Fitting a nanobody to a HicB family antitoxin

The target, a type II toxin-antitoxin system HicB family antitoxin from Parahaliea, presents a chemically mixed site. Exposed backbone along a loop and a strand lies among aromatic side chains and charged helical residues. A binder must cover the nonpolar surface while replacing the hydrogen bonds that nearby polar groups make with water.

Target sequence: MIKMMEVNGFRATVDYDPDIEMFRGEFVGLNGGADFFSDSVKGLKREAERSLKEFIAVCEERGLPVKKDYSGRFNVRVDPQLHEEAVQVARAAGISLNKLVEKALEHELKDSA

Starting nanobody: QVQLQESGGGLVQAGGSLRLSCAASERTLGIYAMGWFRQGPGKEREFAAAIYWLNDVRYYADSVKGRFTISRDNDKNTVYLQMNSLKPDDTAVYYCAARGFLSGGYFTDPSSYGYWGQGTQVTVSS

Predicted structure:
């Protein structure tokens, strides 16, 4: 099962779509979306390269960056009691709330990999 | 900027056929997929069919498989929806949509399409 692939320095998720009996891939981290389809694993790379090339051409035409820029800043809404507990746990551990959240995210993403 | 113009809607008897057309403007470089969505009376807009521009992959909603055929004419920047064996339940406003490079997600998801036509009414009488 192909879950992730790398094409010319870009990563894509891949899954099989039984409704069309093809593999479907989508690049991650682009300043937009570029998906691709193939009925074979060998064809996935070819179609991914084609789709990525078209995406880059559009970005060049419009003067847009190809990769999405992640600043590391984002907003969340959580349960107020969870928020209070997170603040208390961070203080007890001697770290910022931002650092506590970062550690929690790293842990969750490692367990989900 | 891509502009979409639908045509071909109208009134038809059950069991009949219609062919919808959707012409895209001259800015085709940024279109990776085009499709049709429909909205029946009192219903949410739902996916009907799509075609992926790069290698002609075609996808149909289960409710229209075997009856509808999506196709395209690259020379005219046009996508077509041939609708056969029409049923009263097919009555809806049909919207053409195009997916550009700024759109992500599944091609059956309306939020993944950045350009929309005005819609054309299809009415199937019993």
């Amino acid at each position: 099962m192909i879950k992730m692939m790398e094409v010319n320095g870009f990563r894509a998720t891949v899954d099989y779509d039984p409704d069309i009996e093809m593999f479907r891939g989508e690049f991650v981290g682009l300043n937009g979306g570029a998906d691709f389809f193939s009925d074979s694993v060998k064809g996935l790379k070819r179609e991914a390269e084609r789709s990525l090339k078209e995406f880059i051409a559009v970005c060049e035409e419009r003067g847009l960056p190809v990769k999405k820029d992640y600043s590391g800043r984002f907003n969340v809404r959580v349960d107020p009691q969870l928020h209070e507990e997170a603040v208390q746990v961070a203080r007890a551990a001697g770290i910022s709330l931002n650092k506590l959240v970062e550690k929690a995210l790293e842990h969750e993403l490692k367990d989900s990999a | 900027q891509v502009q979409l113009q639908e045509s071909g809607g109208g009134l038809v008897q059950a069991g009949g056929s219609l062919r919808l057309s959707c012409a895209a403007s001259e800015r085709t470089l940024g279109i990776y997929a085009m499709g049709w969505f429909r909205q029946g009376p009192g219903k949410e807009r739902e996916f009907a069919a799509a075609i992926y521009w790069l290698n002609d992959v075609r996808y149909y909603a289960d409710s229209v498989k075997g009856r509808f055929t999506i196709s395209r004419d690259n020379d005219k920047n046009t996508v077509y929806l041939q609708m056969n064996s029409l049923k009263p339940d097919d009555t809806a406003v049909y919207y053409c949509a195009a997916r550009g490079f700024l759109s992500g997600g599944y091609f059956t998801d309306p939020s993944s399409y950045g350009y929309w036509g005005q819609g054309t009414q299809v009415t199937v009488s019993s």

All structures and binding changes described here come from computation rather than experiment. Numbering is sequential along each chain, not by an antibody scheme, and residues belong to the nanobody unless assigned to the target.

1. Mutating tyrosine 52 to phenylalanine in CDR2 and arginine 99 to histidine in CDR3 leaves predicted binding about the same, so the starting design remains the running best. Phe52 still lies against target Phe37, but the Tyr52 hydrogen bond and Arg99 salt bridge to target Asp35 disappear. Neither seems essential here.

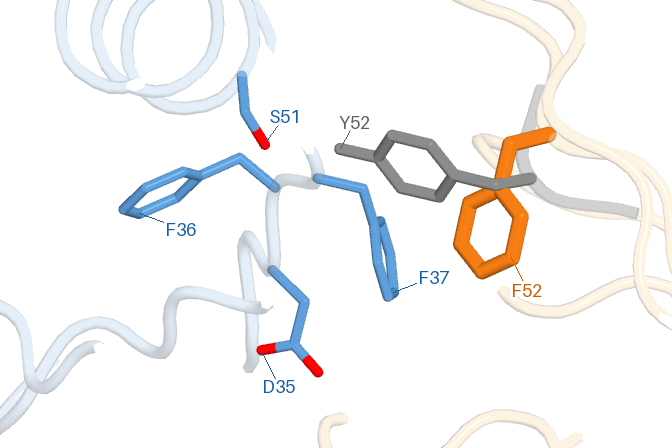
Tyrosine 52 to phenylalanine, with the old side chain gray, the new one orange and target Asp35, Phe36 and Phe37 blue. Throughout, dashed lines are the polar contacts of just the one model drawn; the text goes by what most predictions agree on, which may be fewer bonds.

2. Tyrosine 32 to glutamine in CDR1, arginine 58 to threonine in CDR2 and phenylalanine 101 to tryptophan in CDR3 give a better predicted binder, the new running best. Gln32 hydrogen-bonds to the backbone of target Gly33. The larger ring system of Trp101 extends beyond target Phe55 to the target's Ala34, Ser51, Glu54 and Val58, while position 58 stays peripheral. Both additions plausibly help, though neither is isolated.

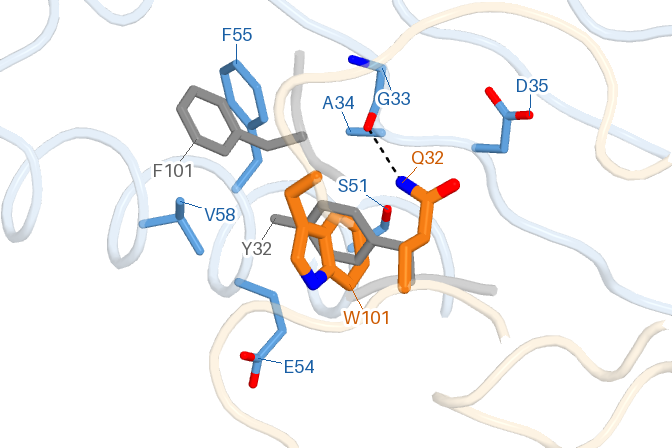
Phenylalanine 101 to tryptophan and tyrosine 32 to glutamine, with target Gly33, Phe55 and Val58.

3. With leucine 29 to threonine in CDR1, tyrosine 52 to serine and leucine 54 to tyrosine in CDR2, predicted binding is much weaker. No reliable complex emerges. Leu54 normally rests on the target helix at Arg50, Ser51 and Glu54, so crowding there or losing the ring at 52 may be responsible.

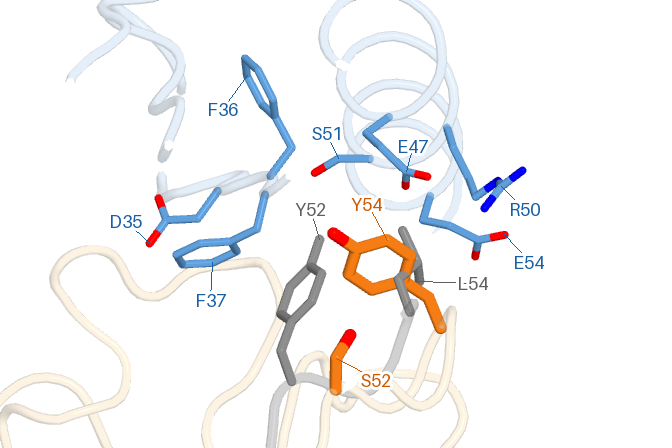
Leucine 54 to tyrosine and tyrosine 52 to serine, with target Phe37, Arg50 and Ser51.

4. Tyrosine 52 to lysine and, in CDR3, tyrosine 106 to aspartate bring a large predicted loss. Charges replace the rings that lie against target Phe37 and Arg24, probably sacrificing that packing, although the nanobody cannot be placed with confidence.

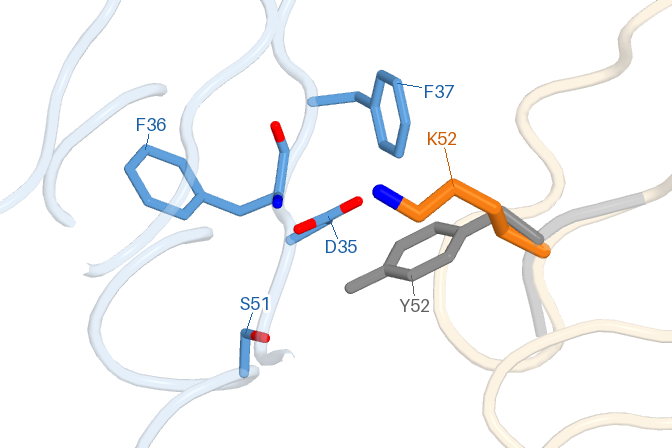
Tyrosine 52 to lysine, overlaid on the earlier pose beside target Asp35 and Phe37.

5. Combining tyrosine 52 to tryptophan, leucine 54 to phenylalanine and valine 57 to aspartate is computed to be strongly unfavorable. The binding geometry becomes uncertain. Larger rings may overfill the CDR2 interface, and a carboxylate seems ill suited to the place of Val57 against nonpolar target Met22 and Phe37.

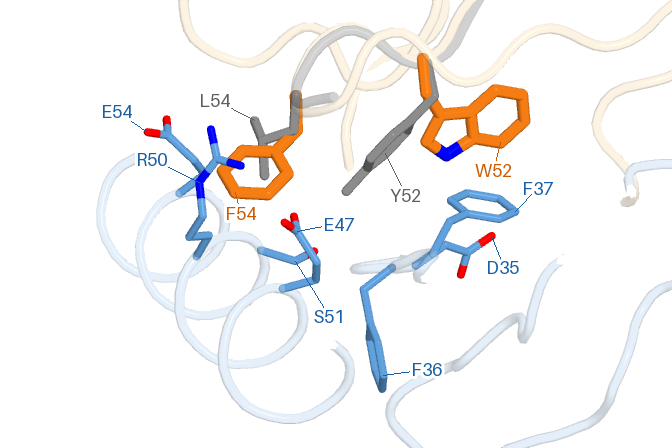
Leucine 54 to phenylalanine and tyrosine 52 to tryptophan, overlaid on the earlier pose near target Phe37 and Arg50.

6. Tyrosine 59 to glutamine in CDR2 and glycine 104 to serine in CDR3 bring a predicted gain and are carried forward. Gln59 keeps contact with target Ile20 but gives up target Asp17 and Phe37, while Ser104 brushes target Gly32 and Gly33. The benefit may be indirect, since new hydrogen bonds join Gln32 to the target's Asp35 backbone and Asn55 to target Glu47.

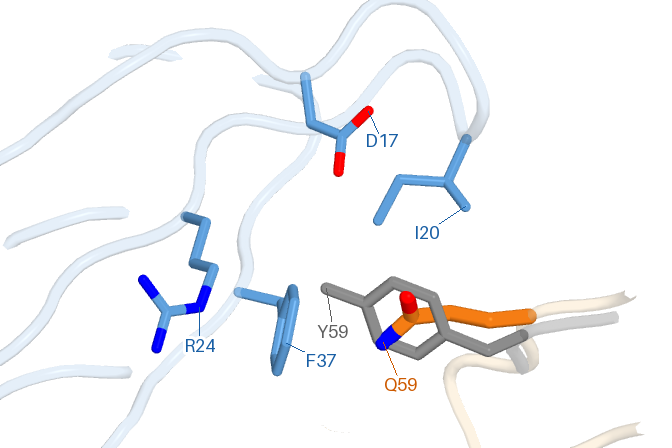
Tyrosine 59 to glutamine, with target Asp17, Ile20 and Phe37.

7. Leucine 29 to phenylalanine and glutamine 59 to tyrosine make a poorer predicted binder. Phe29 settles against target Val58 and Glu61, and Tyr59 regains its hydrogen bond to target Asp17. However, Gln32 loses its bond to the target's Asp35 backbone, which may outweigh those additions.

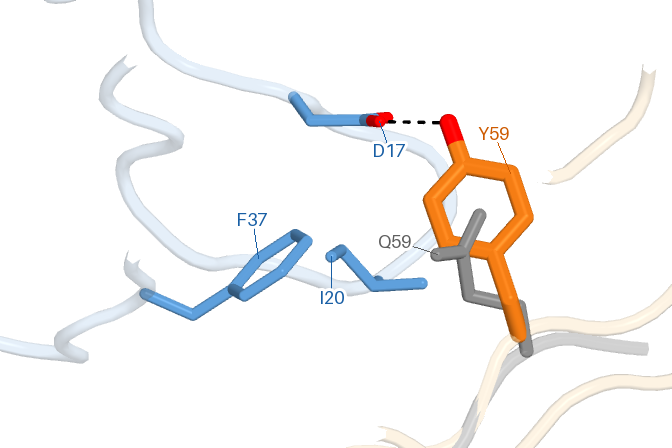
Glutamine 59 to tyrosine, with target Asp17, Ile20 and Phe37.

8. After tyrosine 52 to aspartate and, in CDR3, phenylalanine 107 to arginine, predicted binding is far weaker. Both original rings cover target Asp35 and Phe37, and the variant has no dependable placement. An aspartate there would plausibly repel the acidic residue and leave the aromatic one uncovered.

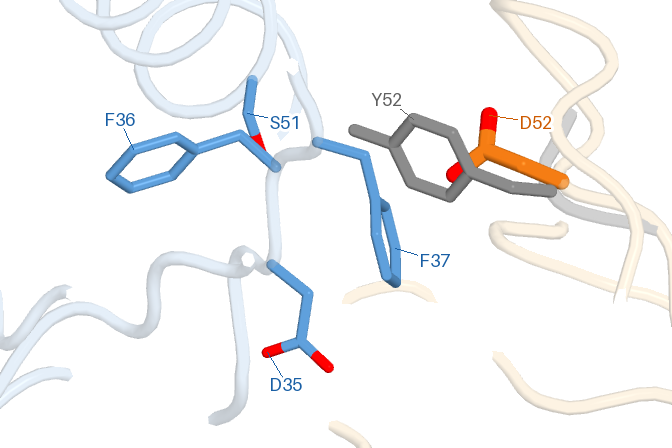
Tyrosine 52 to aspartate, overlaid on the earlier pose beside target Asp35 and Phe37.

9. Arginine 99 to lysine with phenylalanine 107 to proline is computed to be unfavorable. The salt bridge to target Asp35 goes, as does the ring's packing against target Asp35 and Phe37. Tyr52 and Asn55 also lose their hydrogen bonds to that strand's backbone, and new bonds to target Arg24 and Glu26 apparently fail to compensate.

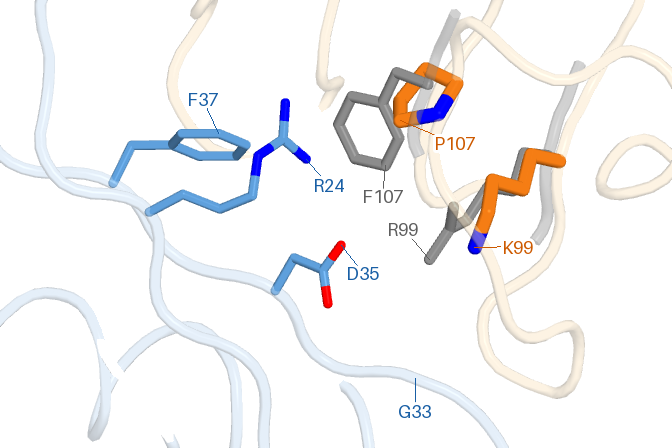
Phenylalanine 107 to proline and arginine 99 to lysine, with target Arg24, Asp35 and Phe37.

10. With leucine 29 to phenylalanine and arginine 99 to lysine, predicted binding is stronger, and this design becomes the running best. Phe29 only grazes target Arg62 and Lys99 forms no salt bridge, so their own contacts explain little. A new hydrogen bond from Ser104 to the target's Gly32 backbone may contribute. The result suggests that Tyr59 and Pro107 are the liabilities in designs 7 and 9.

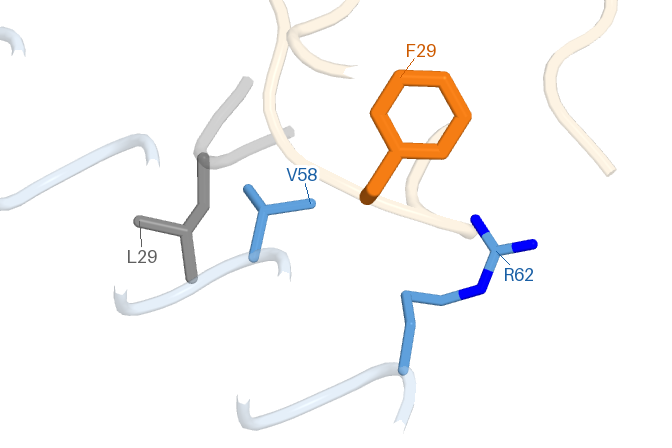
Leucine 29 to phenylalanine near target Val58 and Arg62, with the old binder overlaid on the new pose.

11. Glutamine 59 to tyrosine and tyrosine 106 to arginine leave predicted binding essentially unchanged, and neither is kept. Tyr59 hydrogen-bonds to target Asp17, and Arg106 forms a salt bridge with it. Yet packing against target Arg24 gives way to an approach of like charges, perhaps cancelling any benefit.

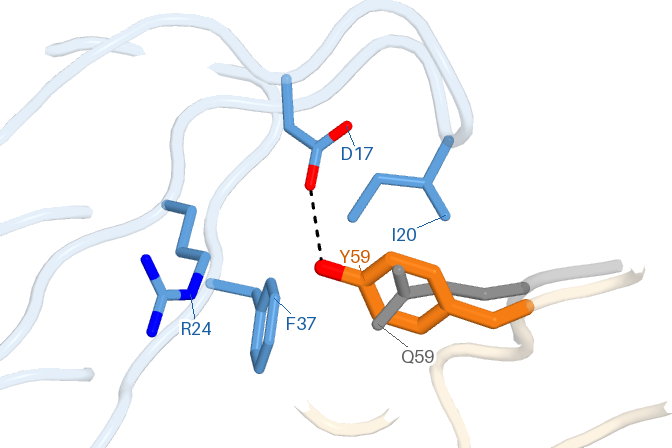
Glutamine 59 to tyrosine, with target Asp17, Ile20 and Arg24.

12. Glutamine 59 to tyrosine with aspartate 109 to glutamate in CDR3 produces a predicted loss. Neither acid at 109 engages the target steadily. Tyr59 again reaches target Asp17, but Ser104 releases the target's Gly32 backbone, possibly a poor exchange.

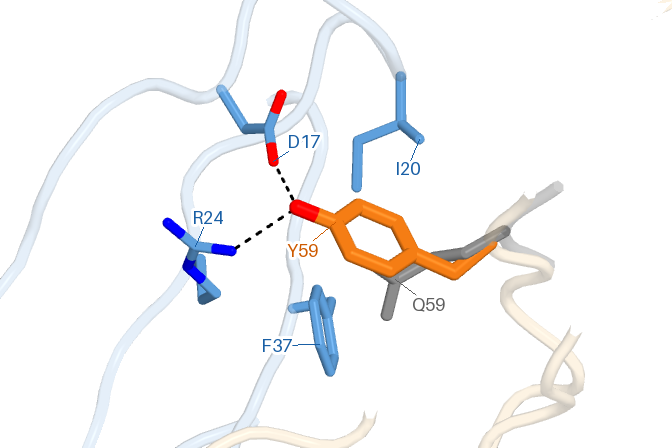
Glutamine 59 to tyrosine, beside target Asp17, Ile20 and Phe37.

13. Tyrosine 52 to leucine and tyrosine 106 to glycine yield a much poorer predicted binder. Leu52 touches target Phe37 but no longer holds target Asp35, and glycine has no side chain to lay against target Arg24. Gln32 and Asn55 also lose bonds to the target strand, suggesting a wider loosening.

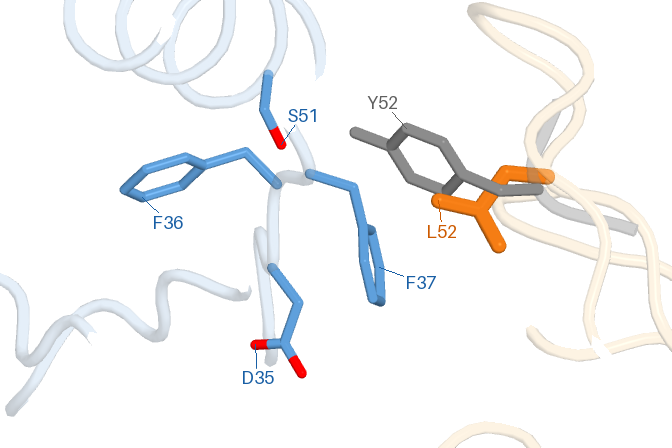
Tyrosine 52 to leucine, with target Asp35 and Phe37.

14. For threonine 58 to lysine with glutamine 59 to tyrosine, predicted binding is weaker. Lys58, like threonine, merely skims target Ile20. Tyr59 bonds to target Asp17, while Ser104 loses its bond to target Gly32 and Phe107 slips off target Asp35, which may account for the decline.

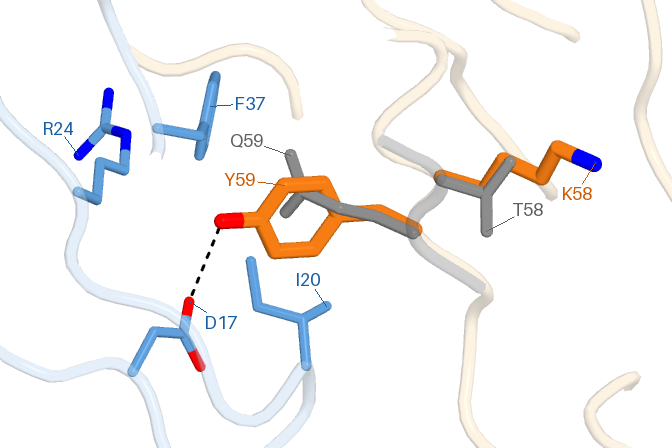
Glutamine 59 to tyrosine and threonine 58 to lysine, with target Asp17 and Ile20.

15. Tyrosine 52 to alanine with glycine 105 to threonine in CDR3 is computed to be highly unfavorable. Ala52 makes no lasting contact, and although Thr105 meets target Asp35, Gln32, Ser104 and Tyr106 all lose interactions. The missing ring, the added bulk or both may unsettle the loops.

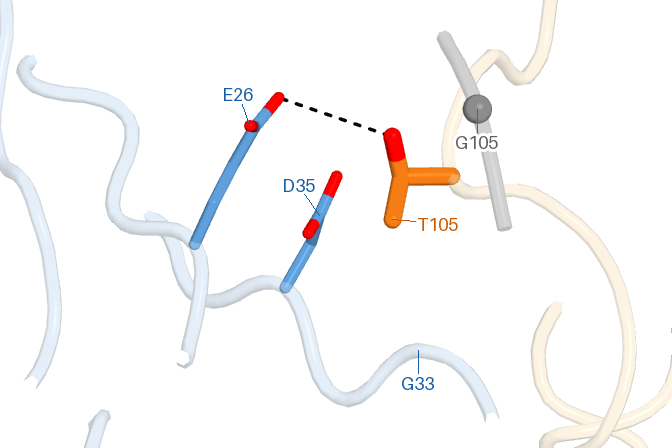
Glycine 105 to threonine, with target Glu26, Gly33 and Asp35.

16. Asparagine 55 to glycine in CDR2 and glutamine 59 to tyrosine give a predicted loss. Glycine forfeits the hydrogen bonds to target Glu47 and the target's Phe37 backbone. Extra packing of Tyr59 against target Phe37 appears insufficient to replace them.

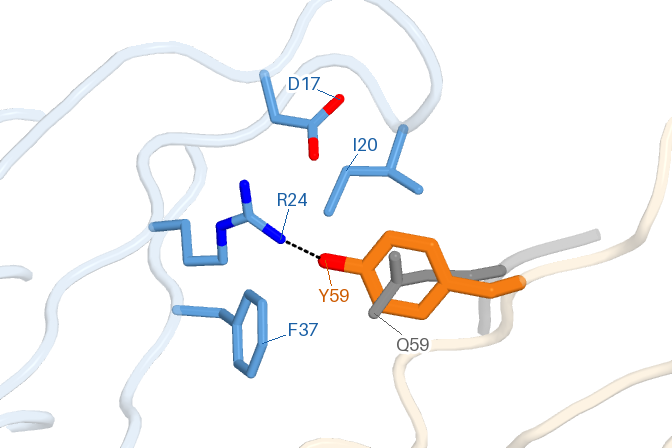
Glutamine 59 to tyrosine, near target Ile20 and Phe37.

The best overall is design 10, which combines Phe29, Gln32, Thr58, Gln59, Lys99, Trp101 and Ser104. It is a far better predicted binder than the starting nanobody, although confidence in its modelled interface is only moderate.

Final nanobody: QVQLQESGGGLVQAGGSLRLSCAASERTFGIQAMGWFRQGPGKEREFAAAIYWLNDVTQYADSVKGRFTISRDNDKNTVYLQMNSLKPDDTAVYYCAAKGWLSSGYFTDPSSYGYWGQGTQVTVSS

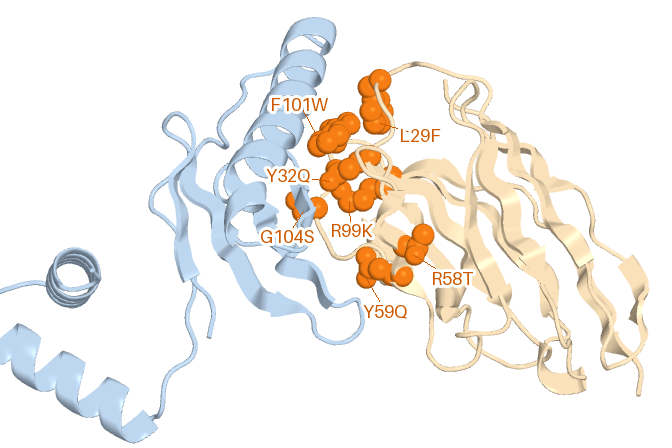
The final complex, with the target pale blue, the nanobody pale orange and side chains that differ from the start as orange spheres.

The predictions favor a binder that hydrogen-bonds to the target's exposed backbone between Gly32 and Phe37. Gln32, Tyr52, Asn55 and Ser104 supply neutral polar groups, supported by the main chain at 101 and 103. These bonds seem to matter more than the salt bridge from position 99, which the final design does without.

Around them, the favored packing uses a broad aromatic at 101 and leucine at 54 against the target helix, Tyr52, Val57 and Phe107 around target Phe37, and Tyr106 on target Arg24. At 52, only tyrosine and phenylalanine appear tolerated: every other residue tried accompanies a large predicted loss, though always alongside other mutations. At 59, glutamine generally fares better than tyrosine despite touching less of the target. The predictions discourage charges around target Phe37, glycine or proline in place of contacting side chains, and peripheral contacts gained at the expense of bonds to the target's backbone.